# Nanobody Mutations at the Surface of a DUF3168 Protein

The target is a DUF3168 domain-containing protein from Lactobacillales, possibly a single domain of it. The binder is a 120-residue nanobody (VHH).

Target sequence: MNDQYIFDKAYTLIQQLGIDIYTYKQMNDVDYPFIEMSNTDTDRLITKSGSIQTISLSIDIWGLASERKNITTIKSMIIDILIRNFQVKESEIEDRILTDTSTTDTLLHGVLVVPIYLN

Starting nanobody: QVQLVESGGGVVQPGRSLRLSCAASGFTSSIVQMGWYRQAPGKQRELVASIIGDLDIINYADSVKGRFTISRDNSKNTMYLQMNSLKPEDTAVYYCATSRRAFRTNPDYWGQGTQVTVSS

The two are predicted to dock like this:
Amino acid sequence: MNDQYIFDKAYTLIQQLGIDIYTYKQMNDVDYPFIEMSNTDTDRLITKSGSIQTISLSIDIWGLASERKNITTIKSMIIDILIRNFQVKESEIEDRILTDTSTTDTLLHGVLVVPIYLN
Amino acid sequence: QVQLVESGGGVVQPGRSLRLSCAASGFTSSIVQMGWYRQAPGKQRELVASIIGDLDIINYADSVKGRFTISRDNSKNTMYLQMNSLKPEDTAVYYCATSRRAFRTNPDYWGQGTQVTVSS
Repeated sequence: MNDQYIFDKAYTLIQQLGIDIYTYKQMNDVDYPFIEMSNTDTDRLITKSGSIQTISLSIDIWGLASERKNITTIKSMIIDILIRNFQVKESEIEDRILTDTSTTDTLLHGVLVVPIYLN
Repeated sequence: QVQLVESGGGVVQPGRSLRLSCAASGFTSSIVQMGWYRQAPGKQRELVASIIGDLDIINYADSVKGRFTISRDNSKNTMYLQMNSLKPEDTAVYYCATSRRAFRTNPDYWGQGTQVTVSS
């Protein structure tokens, strides 16, 4: 089981939310809200009984600042999907919402980093 | 071809009720979000209520909370708006709209609109 398998399964499950998902950074001409899933990181810990692997999924949620309730709802739904379908410790999830003023529209940026334990 | 057909509009006295229906047909992909919008004369079109069927998420404009109820019959691709305790401020053309994506502020498809007039 590798990071590509975990990424693909998560992508398919999150895709069912009916929100546009991109696997690379979006620059222009996309409608809000959308999700970016572009990065994974793998950590390995060697123990006496074997190795423990985690795959950290990086998930970004972008939306208009006027739609904060929608962004928090999307974020919560993604977390619920991942907790239900993977080995996830909820206390280890990185979960932030940031304001982004780098564009003409003020945006909200939901940042999720979700460590997933492999068997 | 994609069609949204509204029905149920009319002229009623304040305090009365109306039930709007929106029948969707011709869609080849899933309808993720459906909503009711309204536009009063000289005003911008505003969201009244929306429903994301697969997510069981319902939103209402503050001005209609407690008086209006949106519902959806997924087996018939039909959406309803029960409008109770109608006020003159509710007078508008009501539009059904749908989106292939959740949480969109700009729907993909619009109906023709149905007039609701609340007056003494």

The target's site spans helices (Q16, L17, K69, N70, T73, I74, M77), loops (G18, I19, D20, D31, Y32, P33, E67) and a strand (L64). Numbering runs sequentially along each chain, without an antibody scheme, and residues below belong to the nanobody unless marked as the target's.

All structures and outcomes here are computed predictions, not measurements. Each variant is built on and compared with the working design, the best so far.

## CDR loops around target G18 and D20

Briefly: what does R101F do to predicted binding?

Result: It improves it, and the variant becomes the working design. The starting nanobody has no reliable placement on the target, whereas this one docks with F101, in CDR3, against target D20. The ring may help settle the loop by offering a broad, rigid surface.

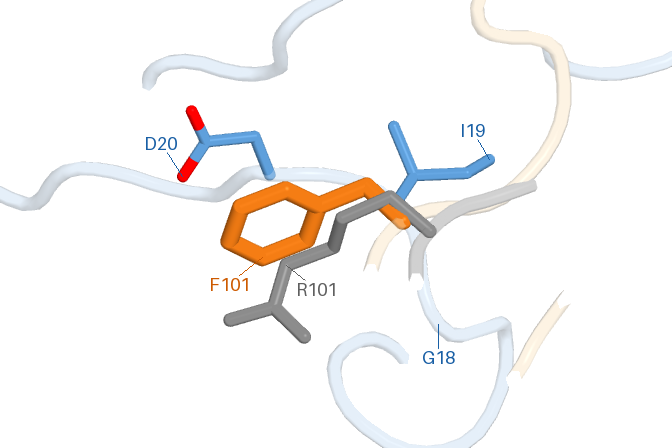
R101F is shown with the old side chain in gray, the new one in orange, and target G18, I19 and D20 in blue. In every panel, a dashed line is a polar contact in that particular model; only those that persist from model to model count as bonds in the text.

What is the expected affinity change for the V32L variant?

Result: A large decrease, so V32 stays. This CDR1 valine rests on target G18, and with leucine the nanobody no longer docks convincingly. The longer side chain may fit poorly among its present neighbors.

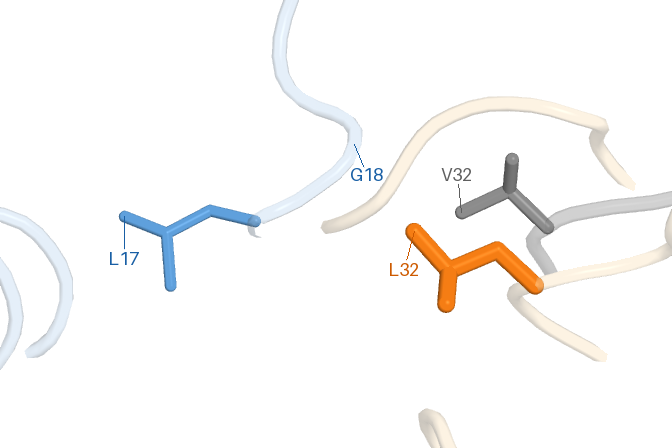
V32L appears beside target L17 and G18.

Would L55Q/I57F/F101R/R104P be a gain or a loss for modelled binding?

Result: A loss, and the working design stands. The nanobody shifts on the target. In CDR2, Q55 trades leucine's packing on target L17 and M77 for a hydrogen bond to target Q16. F57 lies against target L17, M77 and I81, where isoleucine only grazes M77.

In CDR3, R101 replaces the ring's packing with a salt bridge to target D20 and a hydrogen bond to the backbone of target P33. P104 gives up arginine's salt bridges to target D20 and D31 and makes no lasting contact. That may outweigh the new interactions, but the four mutations cannot be separated.

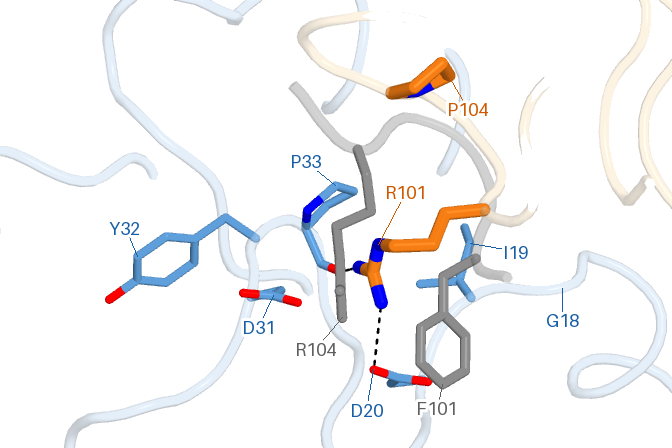
F101R and R104P are drawn with target G18 to D20 and D31 to P33.

Judge the R104A variant: does predicted binding drop?

Result: Yes, it drops sharply, and R104 is kept. The arginine pairs with target D20 and D31 and also leans on the latter. Alanine has neither the charge nor the reach, and no dependable pose emerges. This version of the loop appears to rely on those salt bridges.

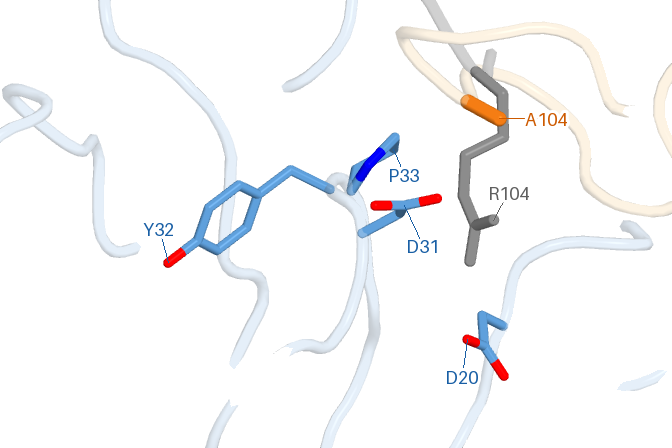
R104A is overlaid on the earlier pose with target D20, D31, Y32 and P33.

Should I prioritize L55Y/F101D when choosing which binders to make?

Result: No, deprioritize it; expected binding falls steeply. L55 sits on target L17 and M77, and F101 on target D20, but the variant cannot be placed reliably. Aspartate could repel target D20, and tyrosine could crowd the hydrophobic patch. Either or both may be responsible.

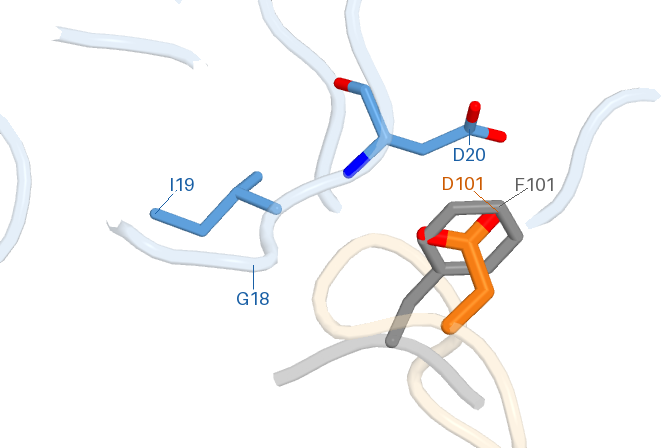
F101D is laid onto the earlier pose beside target G18, I19 and D20.

In brief, how does F101R/A102S affect computed binding?

Result: It impairs it severely, so the pair is set aside. The working design has F101 against target D20 and a backbone hydrogen bond from A102 to target G18. The variant restores the starting arginine and, like the starting nanobody, lacks a clear binding mode, so serine's own effect is unknown.

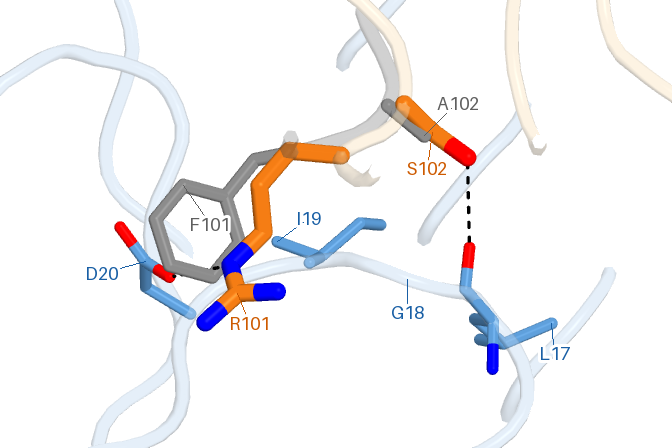
A102S and F101R appear with target L17, G18, I19 and D20.

What change in affinity is expected from R104M?

Result: A large decrease, and R104 again stays. Methionine keeps much of arginine's length but cannot form its salt bridges to target D20 and D31, and docking becomes uncertain. Together with R104A, this suggests that charge matters more than bulk here in the current loop.

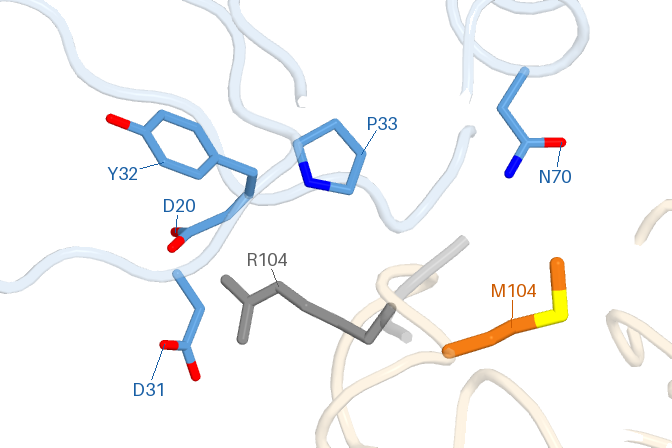
R104M is superimposed on the earlier pose near target D20, D31, Y32, P33 and N70.

## CDR3 and the surface around target P33

Is V32L/L55H/F101Y/F103L a predicted gain or loss for binding?

Result: A heavy loss, and nothing carries forward. In the working design, F103 nestles among target I19, P33, N70, T73, I74 and M77, a largely hydrophobic surface that leucine may fill less well. The other mutations alter side chains resting on target G18, L17, M77 and D20. With no trustworthy pose, the cause cannot be narrowed down.

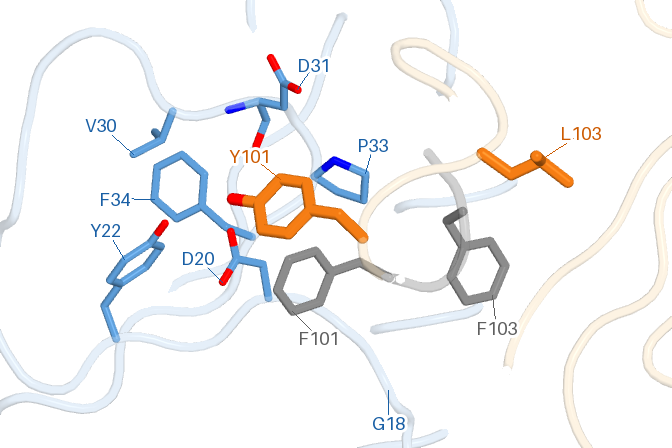
F103L and F101Y are overlaid on the earlier pose with target residues including G18, D20, D31 and P33.

Judge L55W/F101G/F103L/R104Q: does modelled binding fall?

Result: Yes, it falls a long way, and the variant is dropped. It finds no convincing position. W55 adds bulk where leucine meets target L17 and M77, G101 removes the ring beside target D20, L103 shrinks the side chain facing target P33, and Q104 cannot form salt bridges with target D20 and D31. Any of these could contribute.

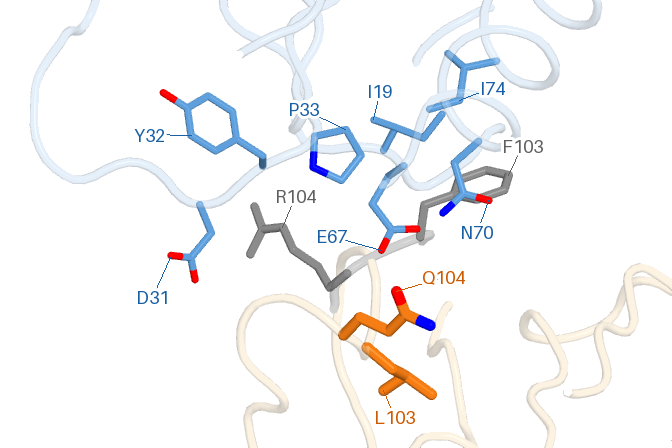
F103L and R104Q are placed on the earlier pose with target residues including I19, D31, P33 and I74.

Does F103K deserve priority among the binders to make?

Result: No; predicted binding falls sharply, and F103 stays. The variant has no settled pose. This mutation isolates position 103, and a flexible, charged lysine is probably a poor substitute for an aromatic ring against target I19, P33, I74 and M77.

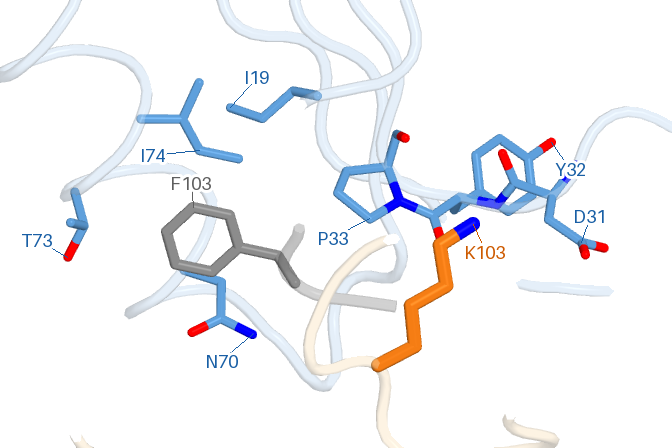
F103K is overlaid on the earlier pose among target residues including I19, P33, N70, T73 and I74.

Briefly: A102T/F103T and expected binding?

Result: The pair greatly impairs it and is not kept. No reliable complex is predicted. The branched T102 might disturb the backbone hydrogen bond to target G18, while T103 is probably too small and polar to cover phenylalanine's patch. Neither mutation is tested alone.

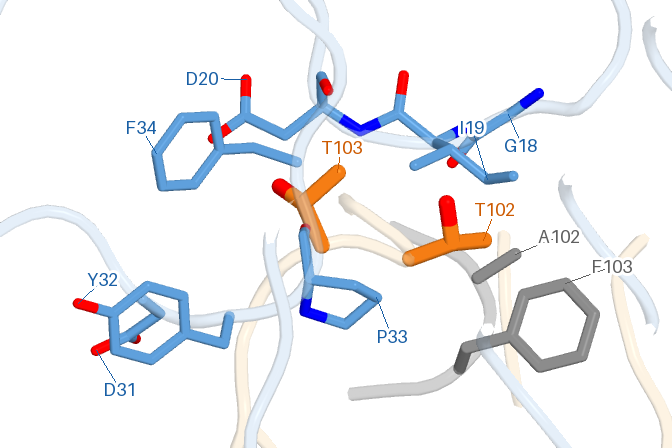
F103T and A102T are laid onto the earlier pose with target G18 to D20 and D31 to F34.

## The three CDRs across the site

What is the expected affinity change for G53I/D54N?

Result: An increase, and both mutations join the working design. Neither old CDR2 residue holds a steady contact with the target, and nor does I53. N54, however, hydrogen-bonds to the backbone of target Q16 and L17. Its amide can donate hydrogen bonds where aspartate's carboxylate cannot, which plausibly helps, although I53 could contribute by shaping the loop.

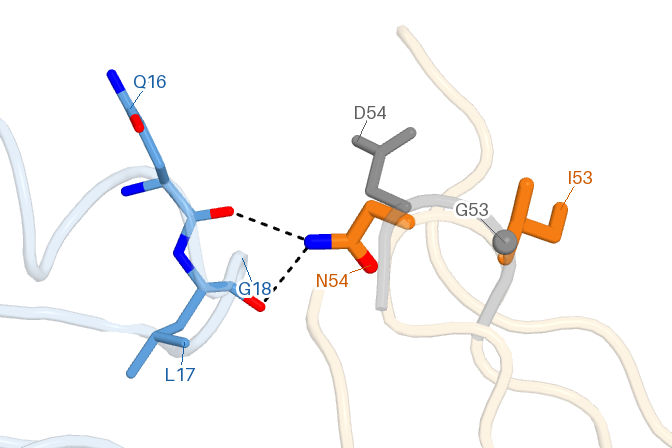
D54N and G53I are shown with target Q16, L17 and G18.

Would V32L/F101R/A102S/R104A be a gain or a loss for predicted binding?

Result: A gain, and all four carry forward. L32 rests on target G18, which valine by now only brushes. R101 keeps phenylalanine's contact with target D20 and adds packing and a salt bridge with target D31. S102 retains the backbone bond to target G18, packs against it, and hydrogen-bonds to the backbone of target L17. A104 loses arginine's salt bridge to target D20 and its packing on target D31, and merely skims target Y32 and P33.

Elsewhere, T105 gains hydrogen bonds to the backbone of target Y32, and framework K65 comes near the like-charged target K69. Each of the four mutations appears in an earlier losing variant, so context evidently matters. R101 may take over the charge pairing from R104, and the altered CDR2 may support the new arrangement.

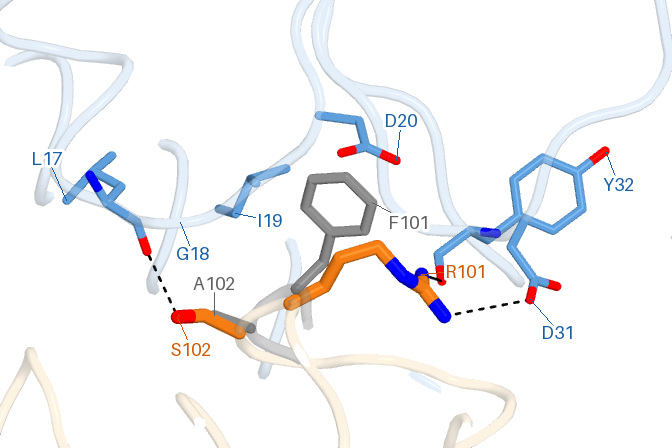
A102S and F101R are drawn with target L17 to D20, D31 and Y32.

Judge the L32I/T105Y variant: does computed binding drop?

Result: Yes, it drops steeply, leaving the working design unchanged. L32 touches target G18, while T105 hydrogen-bonds to target E67 and the backbone of target Y32, and fits against both residues and target L64. The variant cannot be docked with confidence. Tyrosine may be too large for that niche, though isoleucine's different branching could also matter.

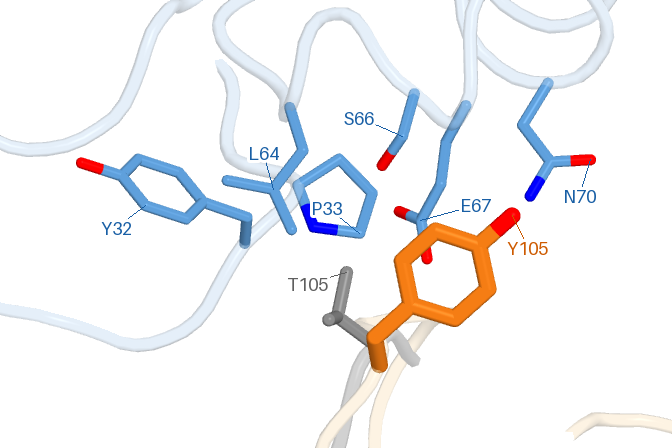
T105Y is superimposed on the earlier pose with target residues including Y32, L64 and E67.

Should I put L32I/N59D/R100W/S102R high on the list to make?

Result: No, move it down; expected binding is much weaker, and no clear pose remains. W100 cannot keep arginine's salt bridge to target D20, and R102 puts a long side chain where serine tucks against target L17 and G18. I32 changes the side chain on target G18, and D59 replaces an asparagine that hardly reaches target K69. The CDR3 mutations are plausible causes, but neither is isolated.

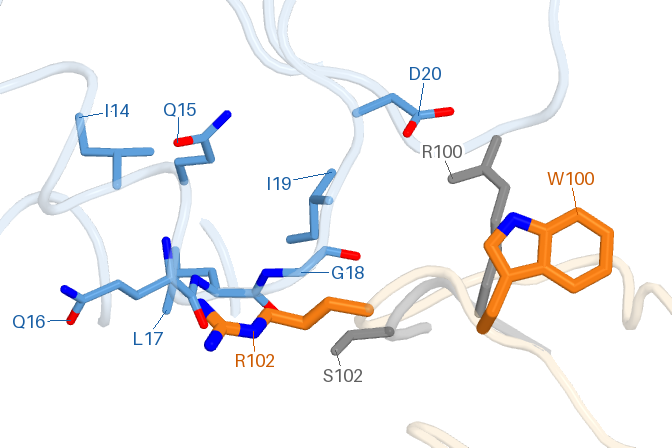
S102R and R100W are overlaid on the earlier pose along target I14 to D20.

In short, what does T28I/S29G/Q33E/I57Y do to modelled binding?

Result: It impairs it badly, and the variant is discarded. The three CDR1 positions make no lasting target contact before or after, and Y57 loses isoleucine's faint touch on target T73 and M77. The nanobody shifts, and N54 loses its hydrogen bond to the backbone of target L17. The contacts do not explain what drives the shift.

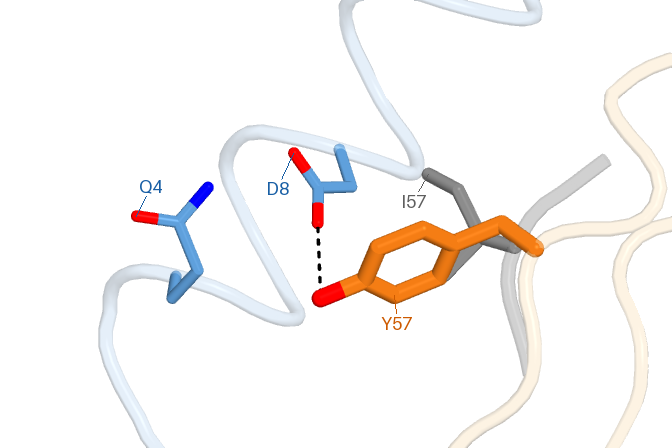
I57Y is shown near target Q4 and D8, with the old binder laid onto the new pose.

## The whole interface

The best design overall carries V32L/G53I/D54N/A102S/R104A, with position 101 back at its original arginine. It is predicted to bind far better than the starting nanobody, and its modelled interface is moderately confident.

Final nanobody: QVQLVESGGGVVQPGRSLRLSCAASGFTSSILQMGWYRQAPGKQRELVASIIINLDIINYADSVKGRFTISRDNSKNTMYLQMNSLKPEDTAVYYCATSRRSFATNPDYWGQGTQVTVSS

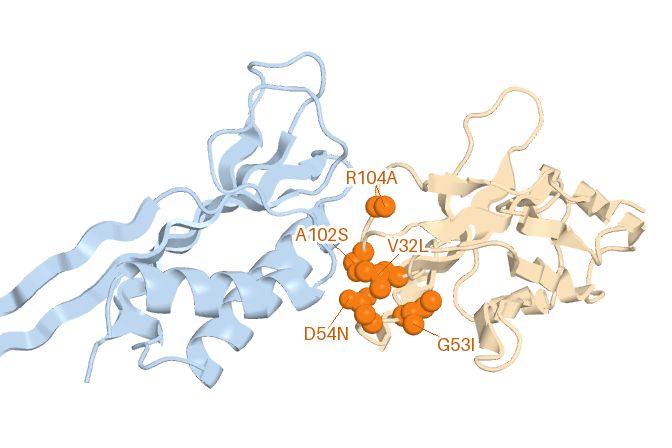
The final complex shows the target in pale blue and the nanobody in pale orange, with side chains that differ from the start as orange spheres.

The predictions favor an interface carried mainly by CDR3. An aromatic F103 covers the surface around target I19, P33, I74 and M77, supported by leucines at 55, on target L17 and M77, and at 32, on target G18. Positive charge faces target D20 and D31, supplied here by R100 and R101. Compact polar residues N54, S102 and T105 hydrogen-bond to the target's backbone.

The predictions disfavor lysine at 103 and removing R104 while position 101 is uncharged. Smaller residues at 103, an acid at 101 and bulky replacements at 100, 102 or 105 also fare poorly, though only combinations test them. V32L and R104A each lose alone yet belong to the best design, so the predictions favor judging such mutations together with their neighbors.